Antibody Fv variants against a chytrid ADF-H domain protein

The target is an ADF-H domain-containing protein from Chytridiomycetes: MANNTCDIDNGVLESFKKFRFRKAKSNAALVLKIDPKQLMIVEDETHENVTIDDLASELPDTSPRYIVLSYENKHDDGRVSYPLVGLFYCPDGSSDQSRMLYASAKSYVFQKADISGKIYDLNEAEELTDSWLAERLKGSSTRP

The starting Fv is: VH: QITLKESGPTLVKPTQTLTLTCTVSGFSLKGNRIHWIRQPPGKALEWLGVIRAMGVKQYNAAFMSRLTITKDNSKNQVVLTMNNMDPVDTATYYCARSQGGEKWVDYWGQGTLVTVSS VL: DIQMTQSPSSLSASVGDRVTITCKASQDIIWELAWYQQKPGKAPKLLIYDAFIRATGVPDRFSGSGYGTDFTFTISSLQPEDIATYFCQQTYKPPYTFGQGTKLEIK

Predicted complex (target, then binder):
């Protein structure tokens, strides 16, 4: 079992702080990738004021990504919240080695992003929709 | 199979506007980026700009004042417009694909030579 | 803008030779560099991305290495069909600039 298979670039750690203290009332996404040679998690891109459909359009079909999403969650009762959500994007078109590498570092990445309960997997970019997120966020709010 | 093909005029007079169309096949513009790159005769390749899968555009600052890139996902077309052409803009113009989320291009069109002269 | 300086500008080698081309970035681009092959009269073709990853279908005689500012492209055993011009491109930040190219000929 790998516990620190990859290091996290300092720039990414700073971006985690920015997302944790973000005040803007819109979706934002920090997309991360692994340098397979250095075994380092680095920033791929940051998207500000992005729709979920647009974010999905920027996910490659041959390579995994980690996503830290500040999500504008409009509840049925009219409340709006901005939870941090972790997305593990692992498409079927990725190599087995890449999928294993990204899986091995998943817990560490989201731990450092201070995300524990709202971490969801997806295998296809088309799965990433507002309705898909809303469904998962309802399920994740339960206690034993 | 993935293809890209540039089309448009091959001769343009100075001060005129160039319009080139990139027609793509074998992939969707909704999930992919299209770059425009040119190569003046005997010189290095020059990156002009990109239109992303979500429609966001990034232009090389050297051309930004006279360059526009647009797309129509349903027609599988990306259009380059470059105003105020000059003889130094004579080049082979390429469109090229990268996947959404990637910056390196994996497929290029065959290119079209555009000559700017009186 | 990040300038890419490629050397040599031209190169002659025999079939079977090891060929090395270098590319230097004017600032740190981590591993975000691609290598392309352009045969006369044809569009460029991607060979290497992220400094060292071969694109699909590219023969294993082509390889790349480097990190930061200094990058190397290698053909381990030159074949007749490898006559082309080779370009590097930084893919770190726009504008995504290219090296001037290296024209490779057979002796």
């Amino acid at each position: 079992m790998a516990n620190n298979t990859c290091d996290i670039d300092n720039g990414v750690l700073e971006s985690f702080k920015k997302f944790r203290f973000r005040k803007a009332k819109s979706n934002a996404a920090l997309v991360l990738k692994i340098d397979p040679k250095q075994l380092m998690i680095v920033e791929d891109e940051t998207h500000e004021n992005v729709t979920i459909d647009d974010l999905a359009s920027e996910l490659p079909d041959t390579s995994p990504r980690y996503i830290v999403l500040s999500y504008e969650n409009k509840h049925d009762d009219g409340r709006v919240s901005y939870p941090l959500v972790g997305l593990f994007y692992c498409p079927d078109g990725s190599s087995d080695q890449s999928r294993m590498l990204y899986a091995s570092a998943k817990s560490y990445v989201f731990q450092k992003a201070d995300i524990s309960g709202k971490i969801y997997d997806l295998n296809e970019a088309e799965e990433l929709t507002d309705s898909w997120l809303a469904e998962r966020l309802k399920g994740s709010s339960t206690r034993p | 199979q993935i293809t890209l093909k540039e089309s448009g005029p091959t001769l343009v007079k100075p001060t005129q506007t160039l319009t080139l169309t990139c027609t793509v096949s074998g992939f969707s513009l909704k999930g992919n980026r299209i770059h425009w790159i040119r190569q003046p005769p005997g010189k290095a390749l020059e990156w002009l700009g990109v239109i992303r899968a979500m429609g966001v555009k990034q232009y090389n600052a050297a051309f930004m004042s006279r360059l526009t890139i647009t797309k129509d996902n349903s027609k599988n077309q990306v259009v380059l417009t470059m105003n105020n052409m000059d003889p130094v803009d004579t080049a082979t113009y390429y469109c090229a694909r990268s996947q959404g989320g990637e910056k390196w291009v994996d497929y290029w069109g065959q290119g079209t030579l555009v000559t700017v002269s009186s | 803008d990040i300038q890419m300086t490629q050397s040599p500008s031209s190169l002659s080698a025999s079939v079977g030779d090891r060929v090395t081309i270098t590319c230097k970035a004017s600032q740190d681009i981590i591993w975000e560099l691609a290598w392309y092959q352009q045969k006369p009269g044809k569009a460029p073709k991607l060979l290497i991305y992220d400094a060292f990853i071969r694109a699909t279908g590219v023969p294993d005689r082509f390889s790349g290495s480097g990190y930061g500012t200094d990058f190397t492209f290698t053909i381990s055993s030159l074949q007749p069909e490898d006559i082309a011009t080779y370009f590097c491109q930084q893919t770190y930040k726009p504008p995504y600039t290219f090296g001037q190219g290296t024209k490779l000929e057979i002796k």

The heavy chain meets an acidic patch, where target D54 and E58 on a helix lie near D44 and E45 on a strand, with target R65 alongside. The light chain covers the strand and loop from target K33 to Q38. Numbering is sequential along each chain and follows no antibody scheme. Every structure and binding outcome here is computed, not measured. Each design is made from the best so far, the parent, and compared with it.

1. Introducing heavy G100A lowers the predicted affinity. This CDR-H3 glycine grazes target S57 through P60, and the alanine variant cannot be placed reliably. The loop may need glycine's small size or backbone freedom here.

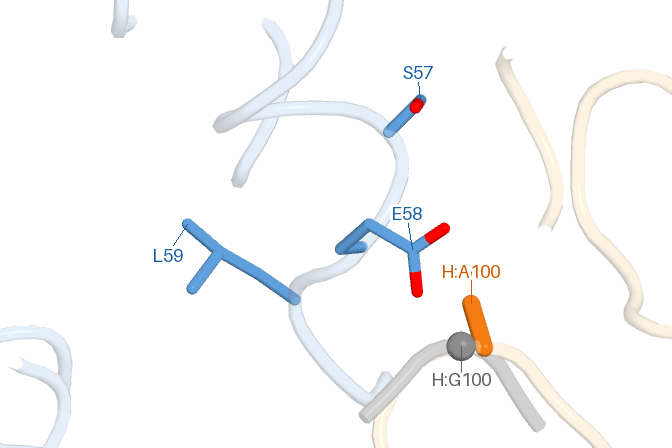
Heavy G100A, with the old residue in gray, the new in orange, and target S57, E58 and L59 in blue. The close-ups each come from a single predicted structure, whose polar contacts are dashed; the text counts only contacts that most of the models share.

2. Once light I53F is made, the Fv is expected to grip far more loosely than the parent. The CDR-L2 isoleucine has no consistent target contact, and the variant has no dependable pose, so contacts do not explain the loss.

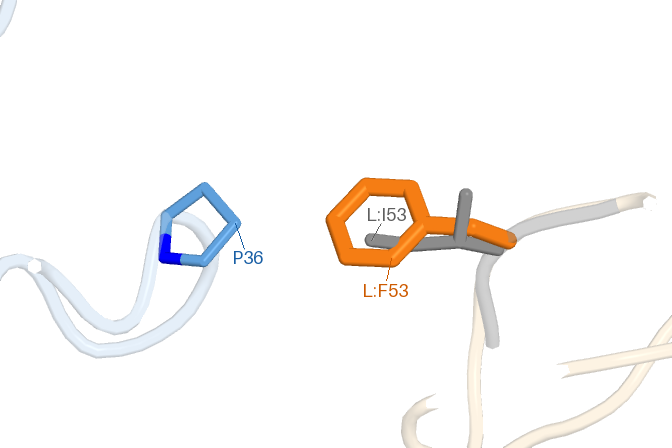
Light I53F, laid onto the parent's pose, near target P36.

3. One would expect the heavy G101A variant to bind much more weakly than the parent. This CDR-H3 glycine hydrogen-bonds through its backbone to target E58 and R65, and with alanine the binding mode becomes uncertain. Such a close main-chain approach probably leaves little room even for a methyl.

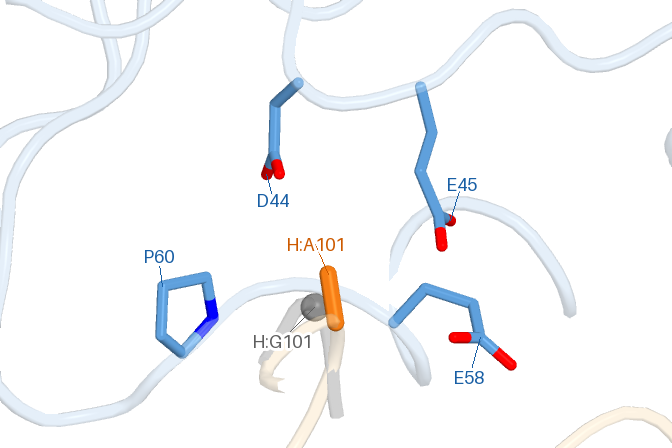
Heavy G101A with target D44, E45, E58 and P60.

4. There is reason to expect that heavy G101Q makes binding far weaker. Glutamine offers hydrogen-bonding groups of its own, but no convincing pose emerges. A polar side chain apparently cannot stand in for glycine's backbone bonds to target E58 and R65.

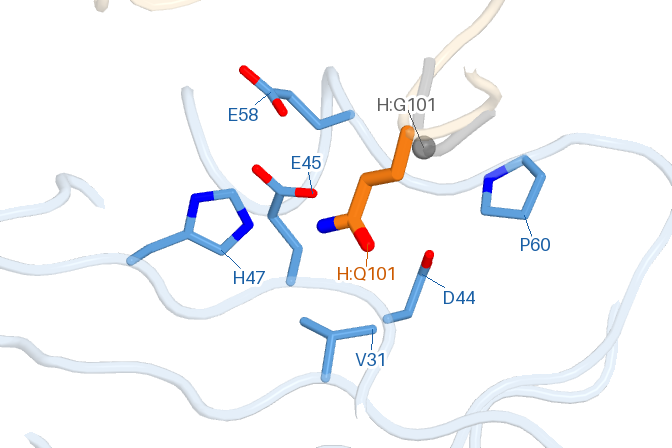
Heavy G101Q among target D44, E45, H47 and E58.

5. Introducing heavy Q99H sharply reduces the computed affinity. The CDR-H3 glutamine lightly touches the target loop at P60, D61 and T62. A stiffer ring may fit that loop poorly, though the variant's pose is too uncertain to show it.

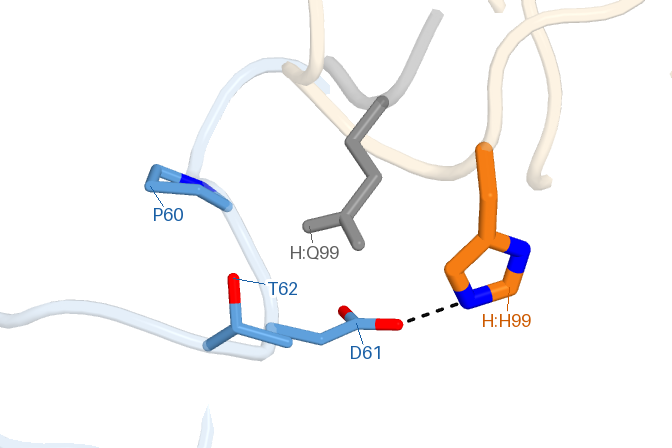
Heavy Q99H beside target P60, D61 and T62.

6. With heavy G101R, the predicted grip is far looser than the parent's. Arginine might seem suited to the acidic surroundings, yet the glycine's backbone bonds give way to no well-defined arrangement. Alanine, glutamine and arginine all fare badly, which suggests a need for glycine itself.

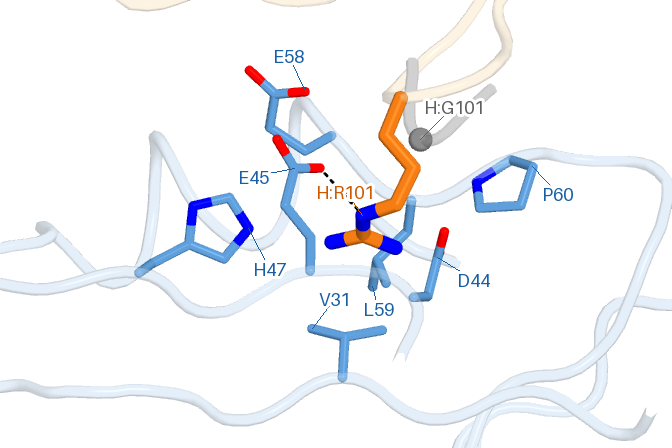
Heavy G101R among target D44, E45, H47 and E58.

7. One would expect the heavy G31R variant to bind much more tightly than the parent. Where the CDR-H1 glycine only brushes target S57, arginine reaches target D61 and E126 and forms salt bridges with both. Heavy R52 also gains a bridge to target E58. Pairing a long cation with two more carboxylates plausibly drives the gain, and this design becomes the parent.

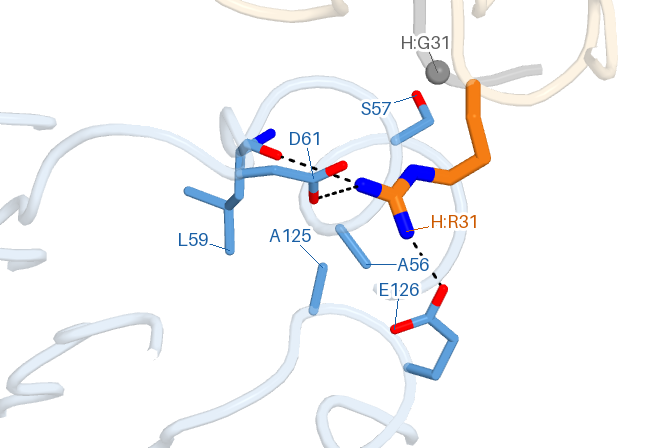
Heavy G31R with target S57, D61 and E126.

8. Heavy W104H is expected to make binding weaker. The CDR-H3 tryptophan just reaches target T62, while histidine keeps no regular contact. So small a difference explains little, and the larger ring may instead help support its own loop.

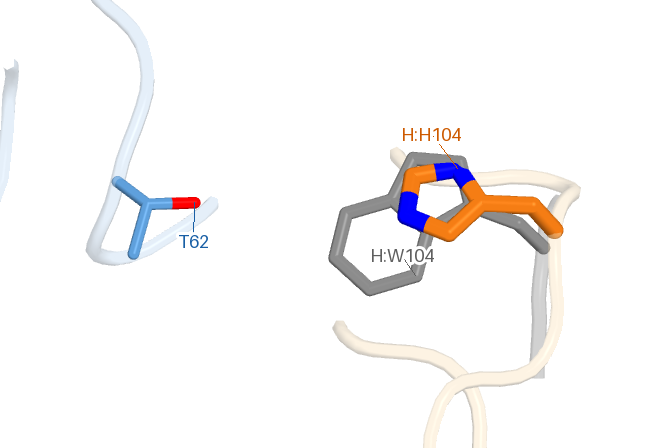
Heavy W104H near target T62.

9. Introducing heavy R31S greatly decreases the predicted affinity. The salt bridges to target D61 and E126 disappear, and serine merely skims target S57, as glycine does. Polarity alone seems insufficient without arginine's reach and charge.

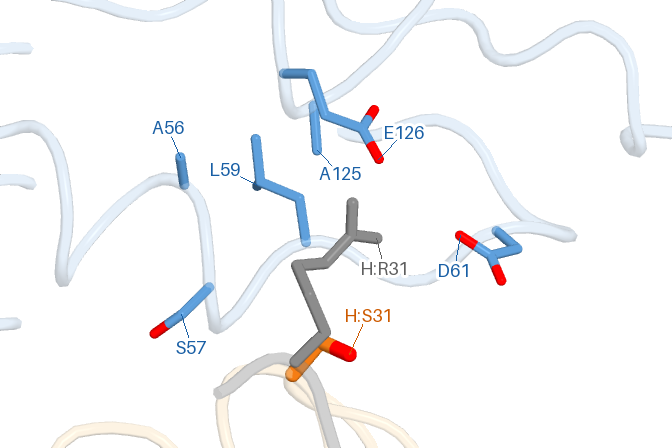
Heavy R31S with target S57, D61 and E126.

10. Once heavy Q99H is made in the parent carrying heavy R31, the modelled grip is much looser. Glutamine here hydrogen-bonds to the backbone of target D61. Histidine still rests against D61 and hydrogen-bonds to it, but that backbone bond is gone, and the bonding of heavy G101 to target E58 shifts. The ring may be altering how CDR-H3 sits.

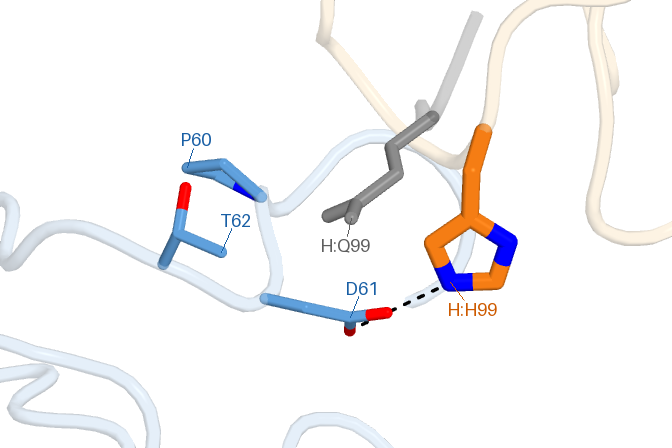
Heavy Q99H next to target P60, D61 and T62.

11. One would expect heavy G100A, on this parent, to bind far more weakly. Alanine turns glycine's light touch into packing against target E58, but heavy R31 loses its bridge to target E126, heavy Q99 its bond to target D61, and heavy E102 its contact with target P60. New hydrogen bonds elsewhere do not appear to repay the disturbance.

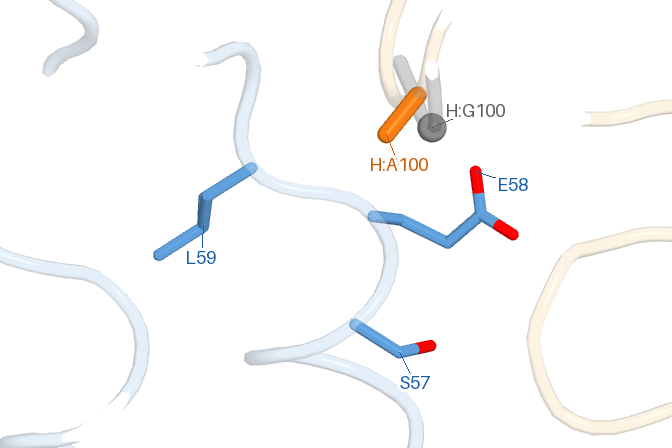
Heavy G100A beside target S57, E58 and L59.

12. There is reason to expect that light I30R makes binding stronger. The CDR-L1 isoleucine has no stable contact, and arginine lies near target K33, a like charge, so the contacts offer no clear reason for the gain. The change is carried forward with heavy G31R.

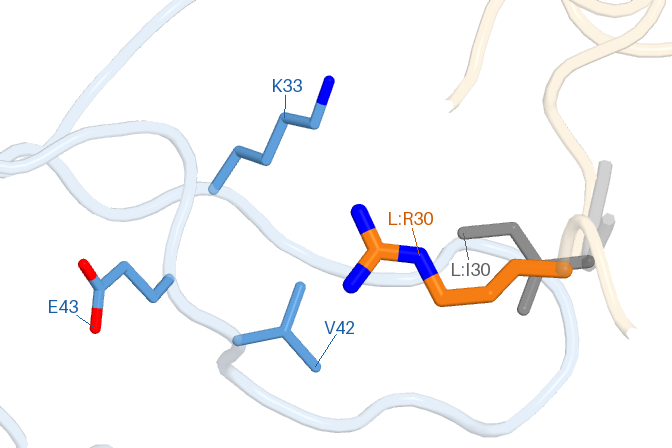
Light I30R with target K33, V42 and E43.

13. Introducing heavy R52L increases the predicted affinity. This CDR-H2 position gives up salt bridges to target E45 and E58, and leucine lies against E58 instead. Heavy R33 regains its bridge to target E45, while heavy A53 recovers its packing on target S57 and its backbone bond to target E58. A smaller, neutral residue may let these neighbours seat better, and this design is the new parent.

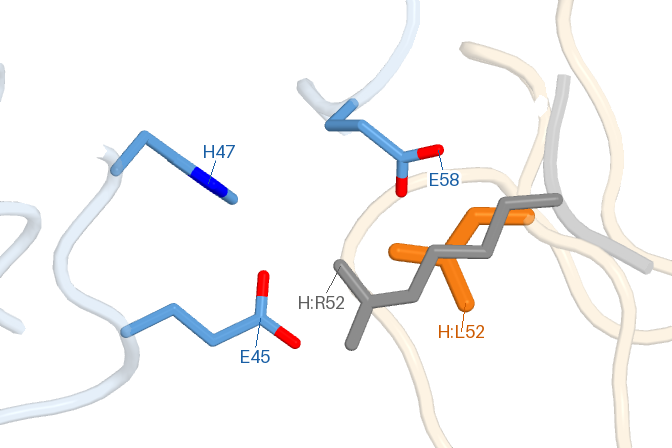
Heavy R52L with target E45, H47 and E58.

14. With heavy G100R, the Fv is expected to hold the target more loosely than the parent does. Unlike glycine, arginine bridges to target D61 and E126 and bonds to the backbone of target L59. But these are already the partners of heavy R31, which loses its L59 bond, and heavy A53 and Q99 lose packing. As with alanine, a side chain here seems to gain contacts at its neighbours' expense.

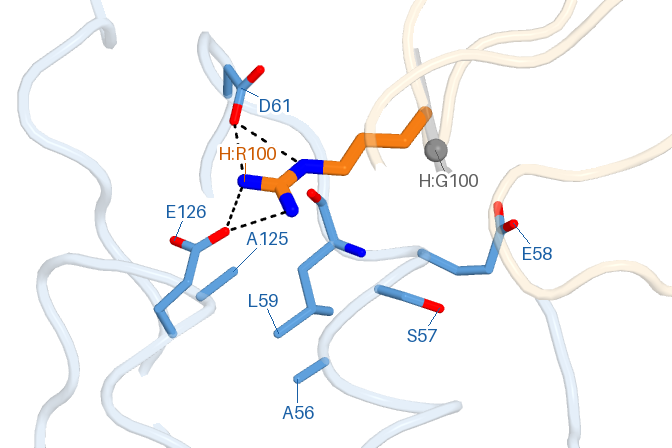
Heavy G100R among target S57, L59, D61 and E126.

15. One would expect the heavy A53K variant to bind far more weakly than the parent. The CDR-H2 alanine sits against target S57 and bonds through its backbone to target E58, whereas lysine only grazes target S57 and L59. Heavy M54 and R31 lose hydrogen bonds too. The long side chain probably prevents the loop from approaching the helix closely.

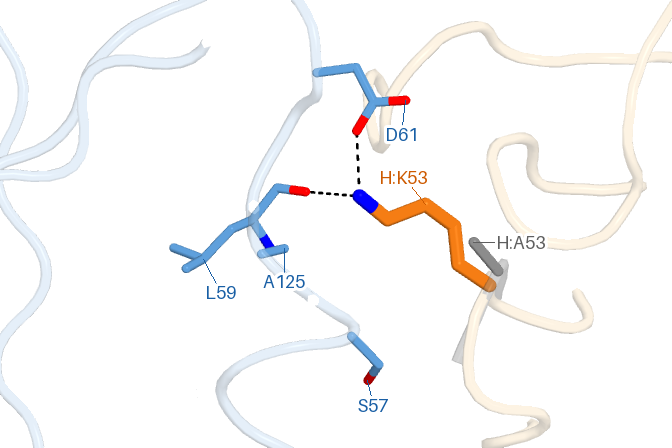
Heavy A53K, with the parent laid onto the new pose, near target S57, L59, D61 and A125.

16. Light W31N is expected to make binding neither appreciably stronger nor weaker. The CDR-L1 tryptophan covers target K33, D35, P36 and V42, while asparagine scarcely reaches D35 and P36. Light Y67 also loses contacts, though heavy K103 gains a bond to the backbone of target D44. Either that compensates or the ring contributes less than its footprint suggests, and the parent stays.

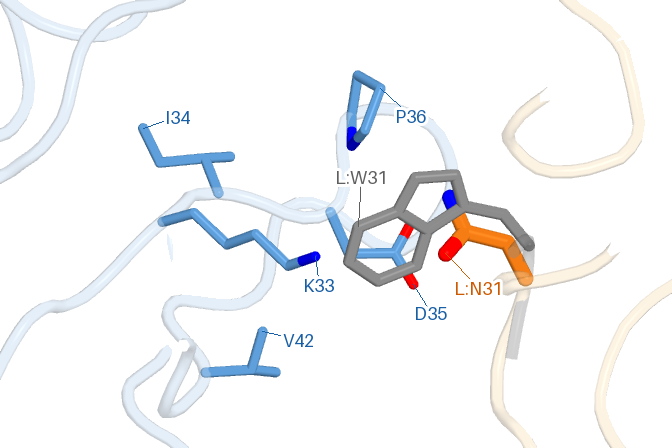
Light W31N with target K33, D35, P36 and V42.

17. Introducing light E32D leaves the computed affinity essentially unchanged. Both acids form a salt bridge from CDR-L1 to target K33, whose flexible side chain can presumably accommodate the shorter partner. The parent keeps its glutamate.

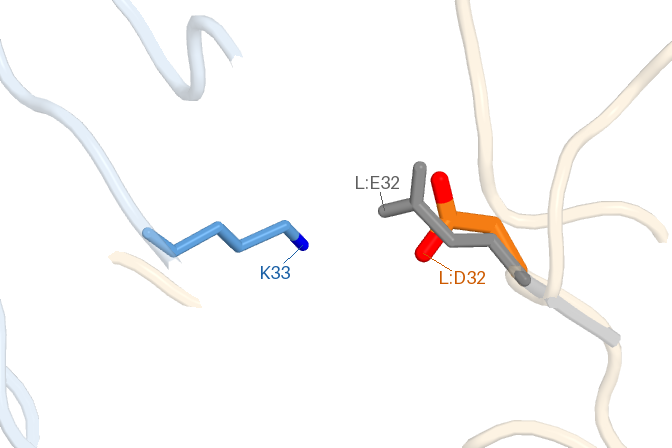
Light E32D beside target K33.

The best design is heavy G31R + heavy R52L + light I30R, with a confidently modelled interface and far stronger predicted binding than the start: VH: QITLKESGPTLVKPTQTLTLTCTVSGFSLKRNRIHWIRQPPGKALEWLGVILAMGVKQYNAAFMSRLTITKDNSKNQVVLTMNNMDPVDTATYYCARSQGGEKWVDYWGQGTLVTVSS VL: DIQMTQSPSSLSASVGDRVTITCKASQDIRWELAWYQQKPGKAPKLLIYDAFIRATGVPDRFSGSGYGTDFTFTISSLQPEDIATYFCQQTYKPPYTFGQGTKLEIK

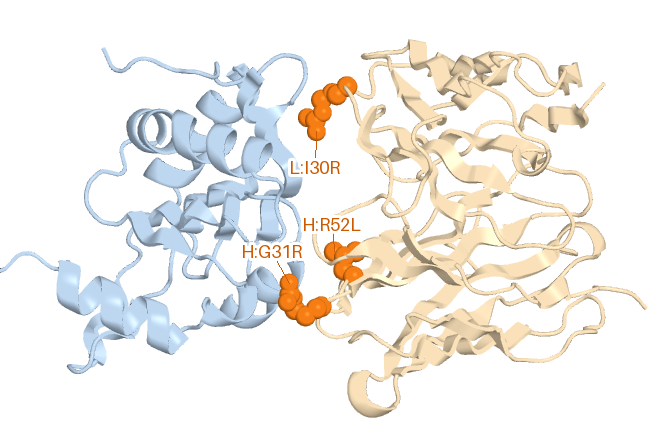
The final complex, with the target in pale blue, the Fv in pale orange, and side chains that differ from the start as orange spheres.

Against this target, the predictions favor a long positive side chain at heavy 31, reaching target D61 and E126, and close backbone contact around target S57 and E58. That close fit goes with glycine at heavy 100 and 101, alanine at heavy 53, and leucine in preference to arginine at heavy 52. Glutamine at heavy 99, which bonds to target D61 and T62, and tryptophan at heavy 104 are both preferred to histidine. Heavy R33 and K103 pair with target acids, heavy E102 pairs with target R65, and heavy M54 supplies packing, although no design tests these positions.

On the light chain, the predictions favor arginine at 30 and isoleucine over phenylalanine at 53, for reasons the contacts leave open. They accept either acid at light 32 and either tryptophan or asparagine at light 31. What they most consistently disfavor is added bulk at heavy 53, 100 and 101, even when the new side chain's charge complements the acidic surface.